A nanobody against a Saprospiraceae single-stranded DNA-binding protein

This site poses a problem of mixed chemistry. On the single-stranded DNA-binding protein of a Saprospiraceae bacterium, the binder faces strands where exposed aromatic and aliphatic side chains lie among arginines and lysines, with polar loops at the edges. It has to cover the greasy parts without stranding the charged and polar groups beside them. Every structure and outcome here is computed, and none has been tested by experiment.

Target sequence: MVSFKNKVQLIGYIGQEVQLRKLNNGTSVATISLATNNSYKKANGEVVKTTDWHTLIAWGRTAELFHELTGKGKQVAICGQLRYNTYNDKNGKPQRTTQIFVQEFLVLSPADKHSSK

Starting nanobody: QVQLVESGGGLVQAGGSLRLSCAASGNIFNPQDVGWYRQTPGSQRELVATIGAKDIDTAGNTNYVDSVKGRFTISGDNAKNTVYLQMSSLKPEDTAVYYCNLITYDEDEDDYYLYWGQGTQVTVSS

Predicted complex (target, then binder):
Amino acid sequence: MVSFKNKVQLIGYIGQEVQLRKLNNGTSVATISLATNNSYKKANGEVVKTTDWHTLIAWGRTAELFHELTGKGKQVAICGQLRYNTYNDKNGKPQRTTQIFVQEFLVLSPADKHSSK
Amino acid sequence: QVQLVESGGGLVQAGGSLRLSCAASGNIFNPQDVGWYRQTPGSQRELVATIGAKDIDTAGNTNYVDSVKGRFTISGDNAKNTVYLQMSSLKPEDTAVYYCNLITYDEDEDDYYLYWGQGTQVTVSS
């Protein structure tokens, strides 16, 4: 299950609505956009803020829970694995994109007031 | 290694039609689902249509996002390892890069695999 061979941990904010898709075999998959923010100060005192965007994929019950318990603006902690999609471009050169398959997550934001009342 | 190649994109006038193709090659095992997504700059990929992998020849078990229902049709040909997206009554808001997506399942590892192509540009002019 979890292995030192491939392990990622991130804490960030959900950027857009979690997209849930149900496969023909009944299994769910969720696509999640996660923002991790960083800032640093230049020598002149100017603060520079950057955001990294991560694509998360969750499967099965994890996908359903992610969709039910989170949404845009919620802060989450995730643990998962790096997965790469490789393809050949028109020149035959390999290209690579990165996704994170979520194994576990924890909601860090306060409970949604709408869902509680 | 599974490879997905989209083709059939291009420039088309509003109201026109295009057929996108997604050809899969390599050692494809235990396919579950094929989908088409699209993406405009500044947004995440949006699901457009899906078809169950065992329903490719019958066009059964298809799903569409509301904005394309009645205009787009997903279908396929298992003999060619190819899935199609027939797009008609195209609108400027359909302009996007269209990506094909394949999901497979490895029972021995209890793992899903998710493959993407590099995408094909569709541009709908008014």
């Amino acid at each position: 299950m979890v292995s030192f061979k491939n392990k990622v941990q991130l804490i960030g904010y959900i950027g857009q609505e979690v997209q849930l898709r149900k496969l023909n075999n009944g299994t769910s998959v969720a696509t999640i956009s996660l923002a991790t923010n960083n800032s640093y100060k230049k020598a002149n005192g100017e603060v520079v803020k950057t955001t990294d965007w991560h694509t998360l994929i969750a499967w099965g019950r994890t996908a359903e829970l992610f969709h039910e318990l989170t949404g845009k603006g919620k802060q989450v902690a995730i643990c998962g694995q790096l997965r790469y999609n490789t393809y050949n471009d028109k020149n035959g050169k390999p290209q690579r994109t990165t996704q994170i398959f979520v194994q576990e997550f924890l909601v860090l934001s306060p409970a949604d007031k709408h869902s509680s009342k | 290694q599974v490879q997905l190649v989209e083709s059939g994109g291009g420039l088309v006038q509003a109201g026109g039609s295009l057929r996108l193709s997604c050809a899969a090659s390599g050692n494809i095992f235990n396919p579950q689902d094929v989908g088409w997504y699209r993406q405009t700059p500044g947004s995440q990929r949006e699901l457009v249509a899906t078809i169950g992998a065992k329903d490719i020849d019958t066009a059964g078990n298809t799903n569409y996002v509301d904005s394309v229902k009645g205009r787009f049709t997903i279908s396929g040909d298992n003999a060619k390892n190819t899935v199609y997206l027939q797009m008609s009554s195209l609108k400027p808001e359909d302009t996007a890069v269209y990506y094909c997506n394949l999901i497979t399942y490895d029972e021995d590892e209890d793992d899903y695999y998710l493959y993407w192509g590099q995408g094909t540009q569709v541009t709908v002019s008014s």

Numbering runs sequentially along each chain and follows no antibody scheme. Target residues are labelled as such, and all others belong to the binder. Each round is built on the running best and compared with it, beginning with the starting design.

Round 1. Once D to Q at position 33, D to S at 111 and Y to L at 112 are introduced, the nanobody is predicted to become a much weaker binder. D33 in CDR1 normally rests against target L23 and hydrogen-bonds to the backbone of target N24. In CDR3, D111 forms a salt bridge with target R83, while Y112 hydrogen-bonds to target T27 and covers target W59. The variant has no reliable placement, and the three swaps cannot be judged separately.

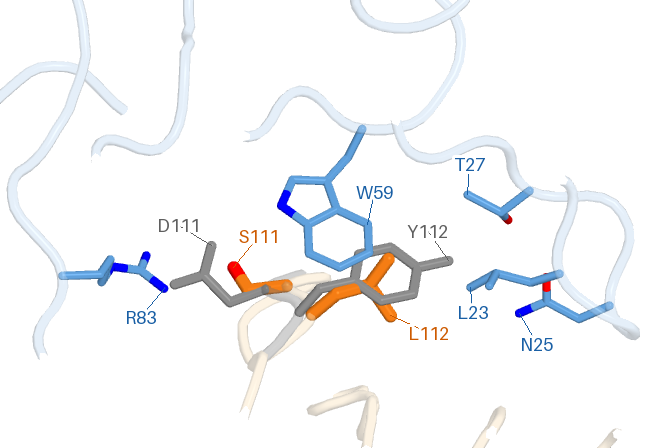
Y to L at 112 and D to S at 111 are overlaid on the earlier pose near target T27, W59 and R83, with old side chains gray, new ones orange and target residues blue. In every panel, a dashed line is a polar contact in that particular model; the text goes by what most predictions agree on, which may be fewer bonds.

Round 2. Swapping Y to R at position 115 is expected to leave a weaker binder. Either side chain at this CDR3 position only grazes target N85, so local contacts do not explain the drop. Farther away, framework Y37 loses its hydrogen bond to target R21.

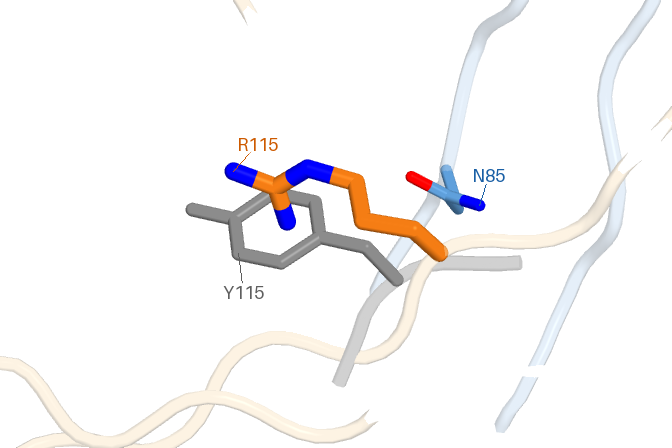
Y to R at 115 is shown beside target N85.

Round 3. With G to K at position 35, predicted affinity falls sharply. G35 in CDR1 sits at the edge of target R21, which Y37, L47, T50 and N101 already surround. No dependable pose emerges. A long, positive side chain probably crowds this space and repels the arginine.

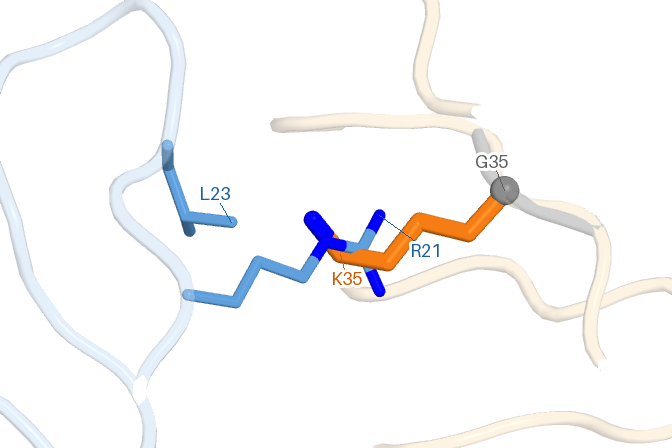
G to K at 35 is overlaid on the earlier pose near target R21 and L23.

Round 4. The variant with L to D at position 114 is predicted to bind less strongly. L114 in CDR3 lies against target I57 and W59, and the aspartate version cannot be placed with confidence. A carboxylate on that hydrophobic patch would give up water and cover less of the surface, a likely reason for the loss.

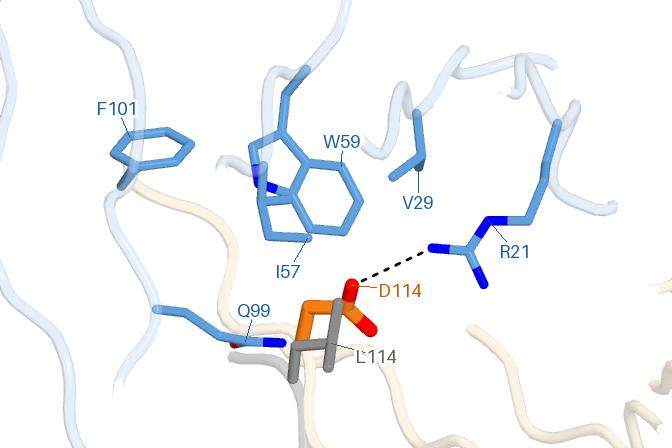
L to D at 114 is shown near target V29, I57 and W59.

Round 5. After D to G at position 33, G to N at 52 and D to Y at 55, modelled binding is far weaker. Glycine removes the side chain that meets target L23, and both CDR2 swaps add bulk where the binder only skims target N24. The pose becomes uncertain, and no single swap can be blamed.

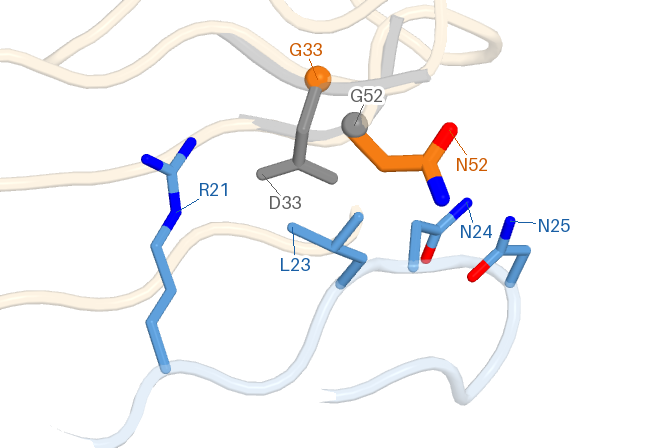
D to G at 33 and G to N at 52 are overlaid on the earlier pose near target L23, N24 and N25.

Round 6. Swapping Q to R at position 32 is predicted to weaken the binder greatly. Q32 in CDR1 hydrogen-bonds to target N25, whereas the arginine variant finds no convincing pose. Arginine is longer, charged and unable to accept a hydrogen bond through its side chain, any of which could suit this loop poorly.

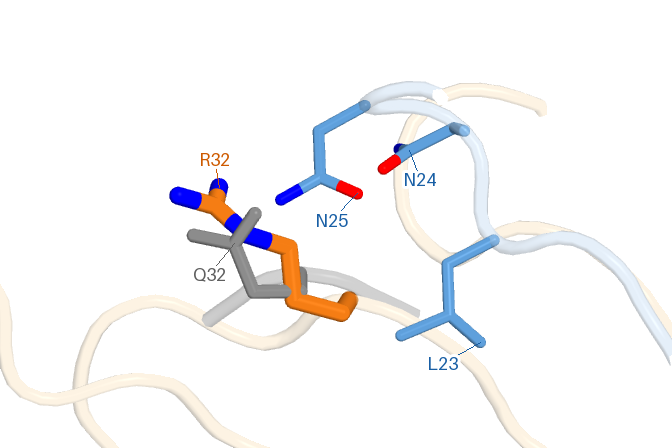
Q to R at 32 is shown near target L23, N24 and N25.

Round 7. With G to P at position 35, T to S at 50 and K to R at 54, predicted affinity stays about where it was. P35 now leans on target R21, while the smaller S50 largely lets go of it. R54 in CDR2 closes on target N24 and adds a hydrogen bond from its backbone, and Q32 engages the same loop more fully. However, Q3, D33 and Y37 lose hydrogen bonds to target N88, N24 and R21, respectively. Gains and losses seem to cancel, and the swaps are not kept. In this company, at least, position 35 tolerates a compact, neutral side chain.

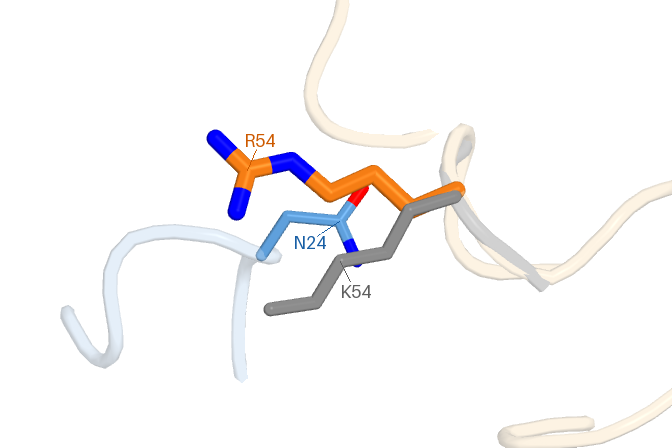
K to R at 54 is shown beside target N24, with the old binder laid onto the new pose.

Round 8. The variant with Y to V at position 112 is expected to bind less strongly. Valine keeps the backbone hydrogen bond to target R83, still meets target W59 and also reaches target F101, but it loses target T27. I103 and L114 both slip off target W59, and Q32 loses its bond to target N25. The tyrosine appears to supply both a polar anchor and a ring that helps seat its neighbours.

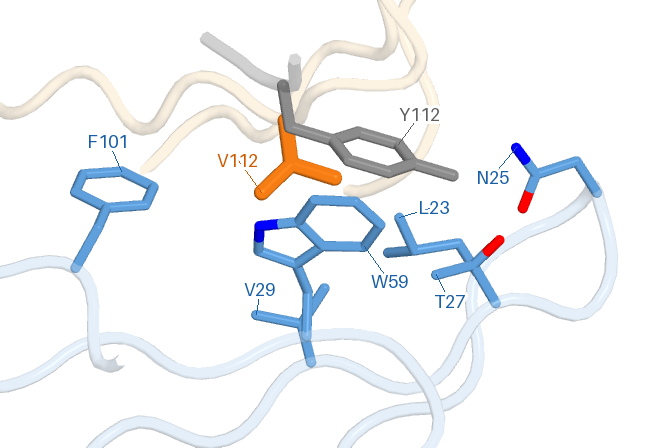
Y to V at 112 is shown near target T27, W59 and F101.

Round 9. Once V to D at position 34, N to Q at 101 and Y to N at 115 are introduced, the computed binding is much weaker. V34 in CDR1 brushes target R21, N101 in CDR3 hydrogen-bonds to it, and Y115 is barely in reach of target N85. An aspartate near an arginine looks attractive, yet the variant has no trustworthy pose. The longer Q101 may misplace its amide, though nothing isolates that swap.

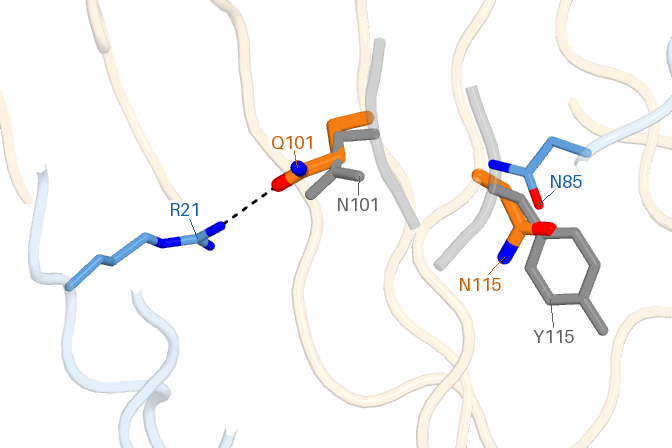
N to Q at 101 and Y to N at 115 are shown near target R21 and N85.

Round 10. Swapping I to L at position 56, L to F at 114 and Y to R at 115 is expected to give a stronger binder. F114 keeps leucine's contacts with target I57 and W59, extends to target V29 and gains a backbone hydrogen bond to target Q99. A broad ring plausibly covers this patch better. Position 56 in CDR2 has no lasting target contact before or after, and R115 only grazes target N85. The visible gains are at 114, but credit belongs to the set. All three swaps enter the running best, including the arginine that fared worse alone in round 2.

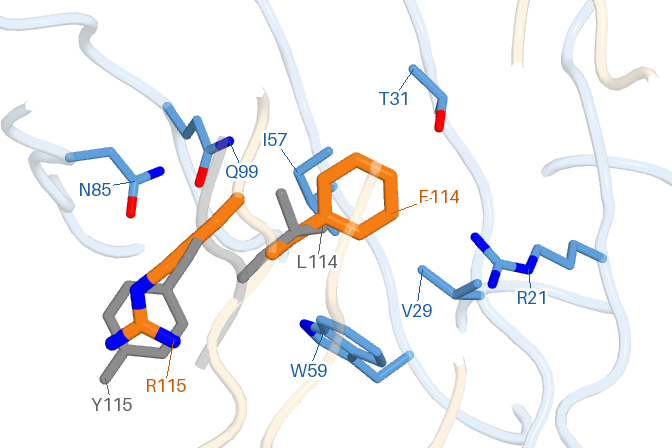
L to F at 114 and Y to R at 115 are shown near target V29, I57, W59, N85 and Q99.

Round 11. With G to H at position 52, I to Q at 103 and Y to W at 112, predicted affinity drops steeply. Glutamine puts a polar group where I103 in CDR3 nestles against target L23 and W59. Tryptophan lacks the hydroxyl that Y112 offers target T27, and histidine adds bulk near target N24. Any of these could contribute, and the variant cannot be positioned reliably.

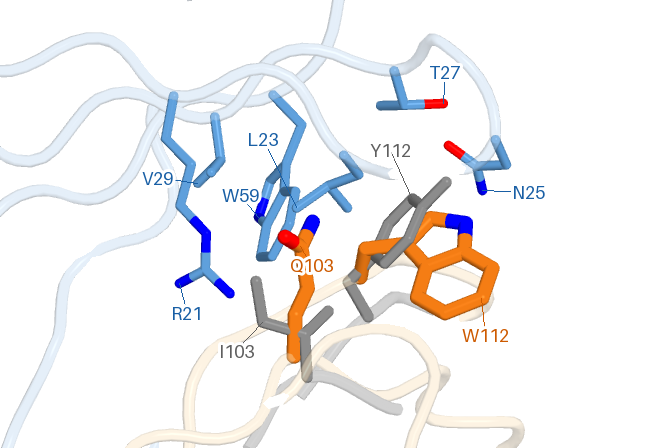
Y to W at 112 and I to Q at 103 are overlaid on the earlier pose near target L23, T27 and W59.

Round 12. The variant with G to N at position 52, D to N at 111 and R to Y at 115 is predicted to bind far less strongly. N52 makes closer contact with target N24, but neutral N111 gives up the salt bridge and hardly reaches target R83. Y115 has no consistent target contact. The lost charge pair is a plausible cause, although the change at 115 may matter too.

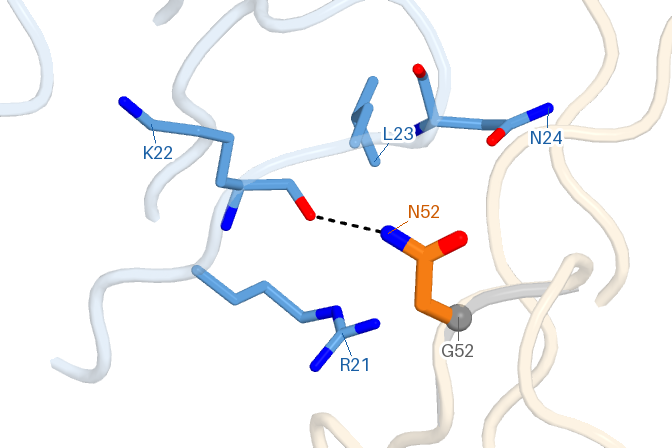
G to N at 52 is shown near target L23 and N24, with the old binder laid onto the new pose.

Round 13. Once G to R at position 35 is introduced, the nanobody is predicted to become a much weaker binder. As with lysine, a glycine that just reaches target R21 gives way to a long cation, and the pose becomes unreliable. Since proline was tolerated in round 7, length or charge is a likelier problem than the loss of glycine itself.

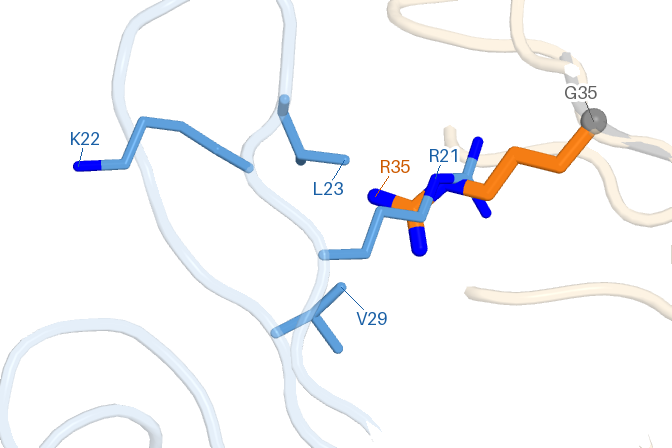
G to R at 35 is overlaid on the earlier pose near target R21, L23 and V29.

Round 14. Swapping R to V at position 115 is expected to leave a far weaker binder. Both residues make only glancing contact with target N85. Next door, however, F114 loses target V29 and its backbone bond to target Q99, and N61 loses its hydrogen bond to target N24. New contacts from I103 to target R21 and from Y112 to target L23 do not compensate. Position 115 may act indirectly, by influencing how F114 sits.

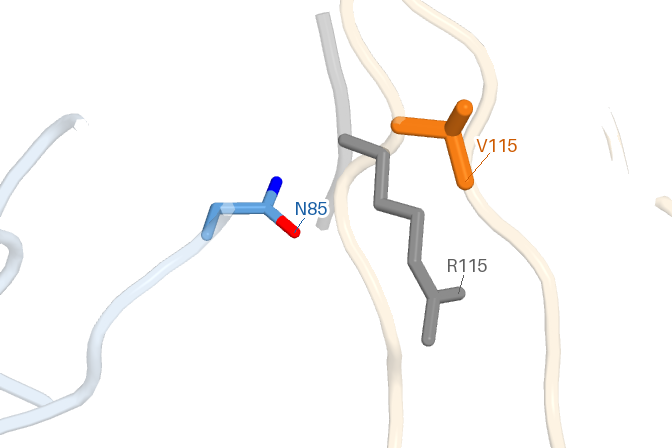
R to V at 115 is shown beside target N85.

Round 15. With L to I at position 56, E to D at 107 and R to Y at 115, modelled affinity falls a long way. Positions 56 and 107 stay clear of the target, and 115 still only skims target N85, so contacts do not explain the result. This variant is the starting design plus F114 and D107, which cautions against crediting phenylalanine alone for round 10.

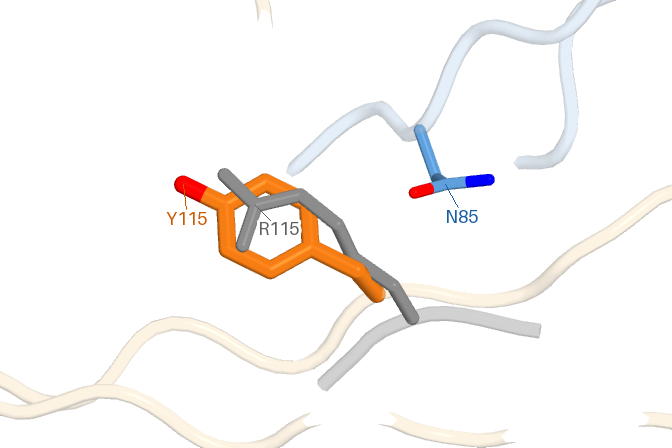
R to Y at 115 is shown beside target N85.

Round 16. The variant with G to R at position 35, I to V at 103 and R to N at 115 is expected to bind much less strongly. It shortens the side chain lying against target L23 and W59, changes the one near target N85, and has no dependable pose. R35 alone already causes a large predicted loss, so little can be learned about the other two swaps.

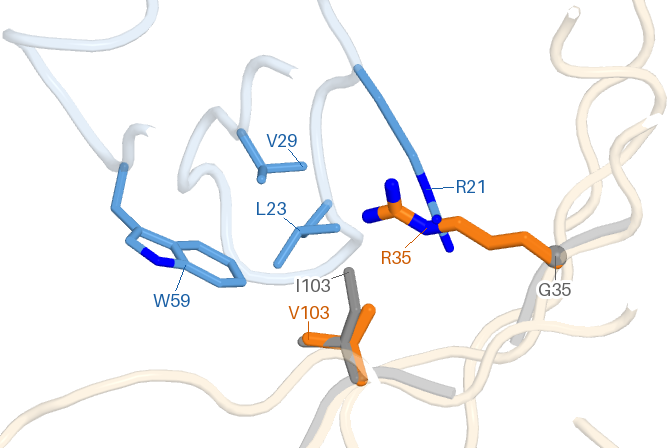
I to V at 103 and G to R at 35 are overlaid on the earlier pose near target R21, L23 and W59.

Round 17. Once V to Y at position 34 is introduced, the nanobody is predicted to become a tighter binder. Valine only brushes target R21, whereas Y34 hydrogen-bonds to it through the backbone. Elsewhere, Q3 settles against target Y87, F114 reaches target T31 and W116 meets target T55. Because the new bond does not use the ring, tyrosine may work by adjusting CDR1 and the seating of the whole binder. The swap joins the running best.

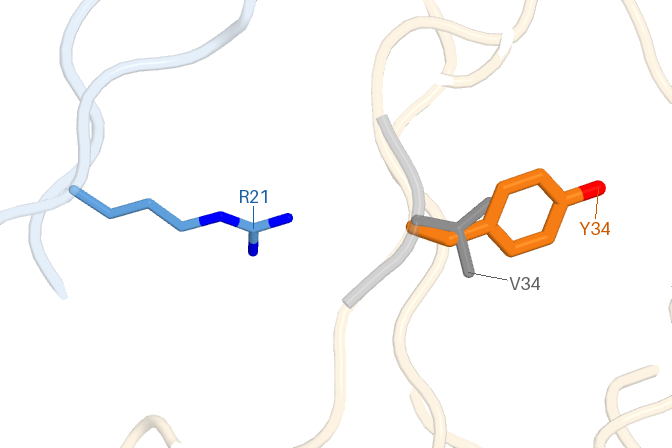
V to Y at 34 is shown beside target R21.

The best design overall is that of round 17, carrying V to Y at position 34, I to L at 56, L to F at 114 and Y to R at 115. It is predicted to bind far better than the start, although confidence in its modelled interface is only moderate.

Final nanobody: QVQLVESGGGLVQAGGSLRLSCAASGNIFNPQDYGWYRQTPGSQRELVATIGAKDLDTAGNTNYVDSVKGRFTISGDNAKNTVYLQMSSLKPEDTAVYYCNLITYDEDEDDYYFRWGQGTQVTVSS

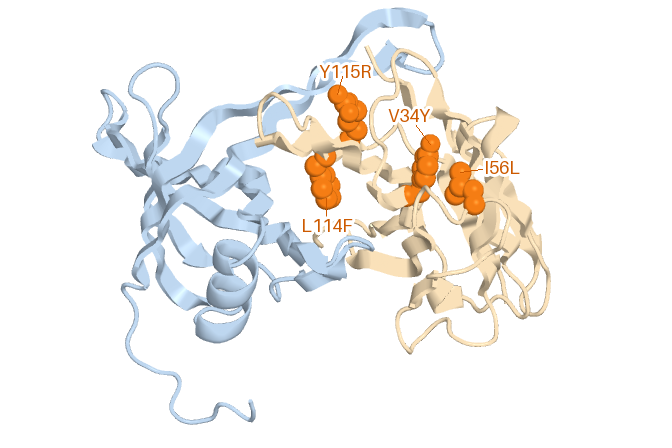
The whole final complex is shown with the target pale blue, the binder pale orange and the side chains that differ from the start as orange spheres.

The predictions favor hydrophobic cover from CDR3 over target W59 and its neighbours. That means isoleucine at 103, tyrosine at 112 to bond with target T27 as well, and phenylalanine at 114 to span target V29, T31 and I57. Alongside F114 and L56 they favor arginine at 115, despite its modest direct contact. Aspartate at 111 supplies the charge partner for target R83, though that position and 103 are never changed alone.

Around target R21, the favored arrangement is neutral: hydrogen bonds from Y37, N101 and the backbone of Y34, close contact from L47 and T50, and a small residue at 35. Q32, D33 and N61 hold the loop at target N24 and N25, while framework Q3 and Q118 flank target Y87. The swaps that the predictions most clearly advise against are long positive side chains at 32 or 35, aspartate at 114, and valine at 112 or 115.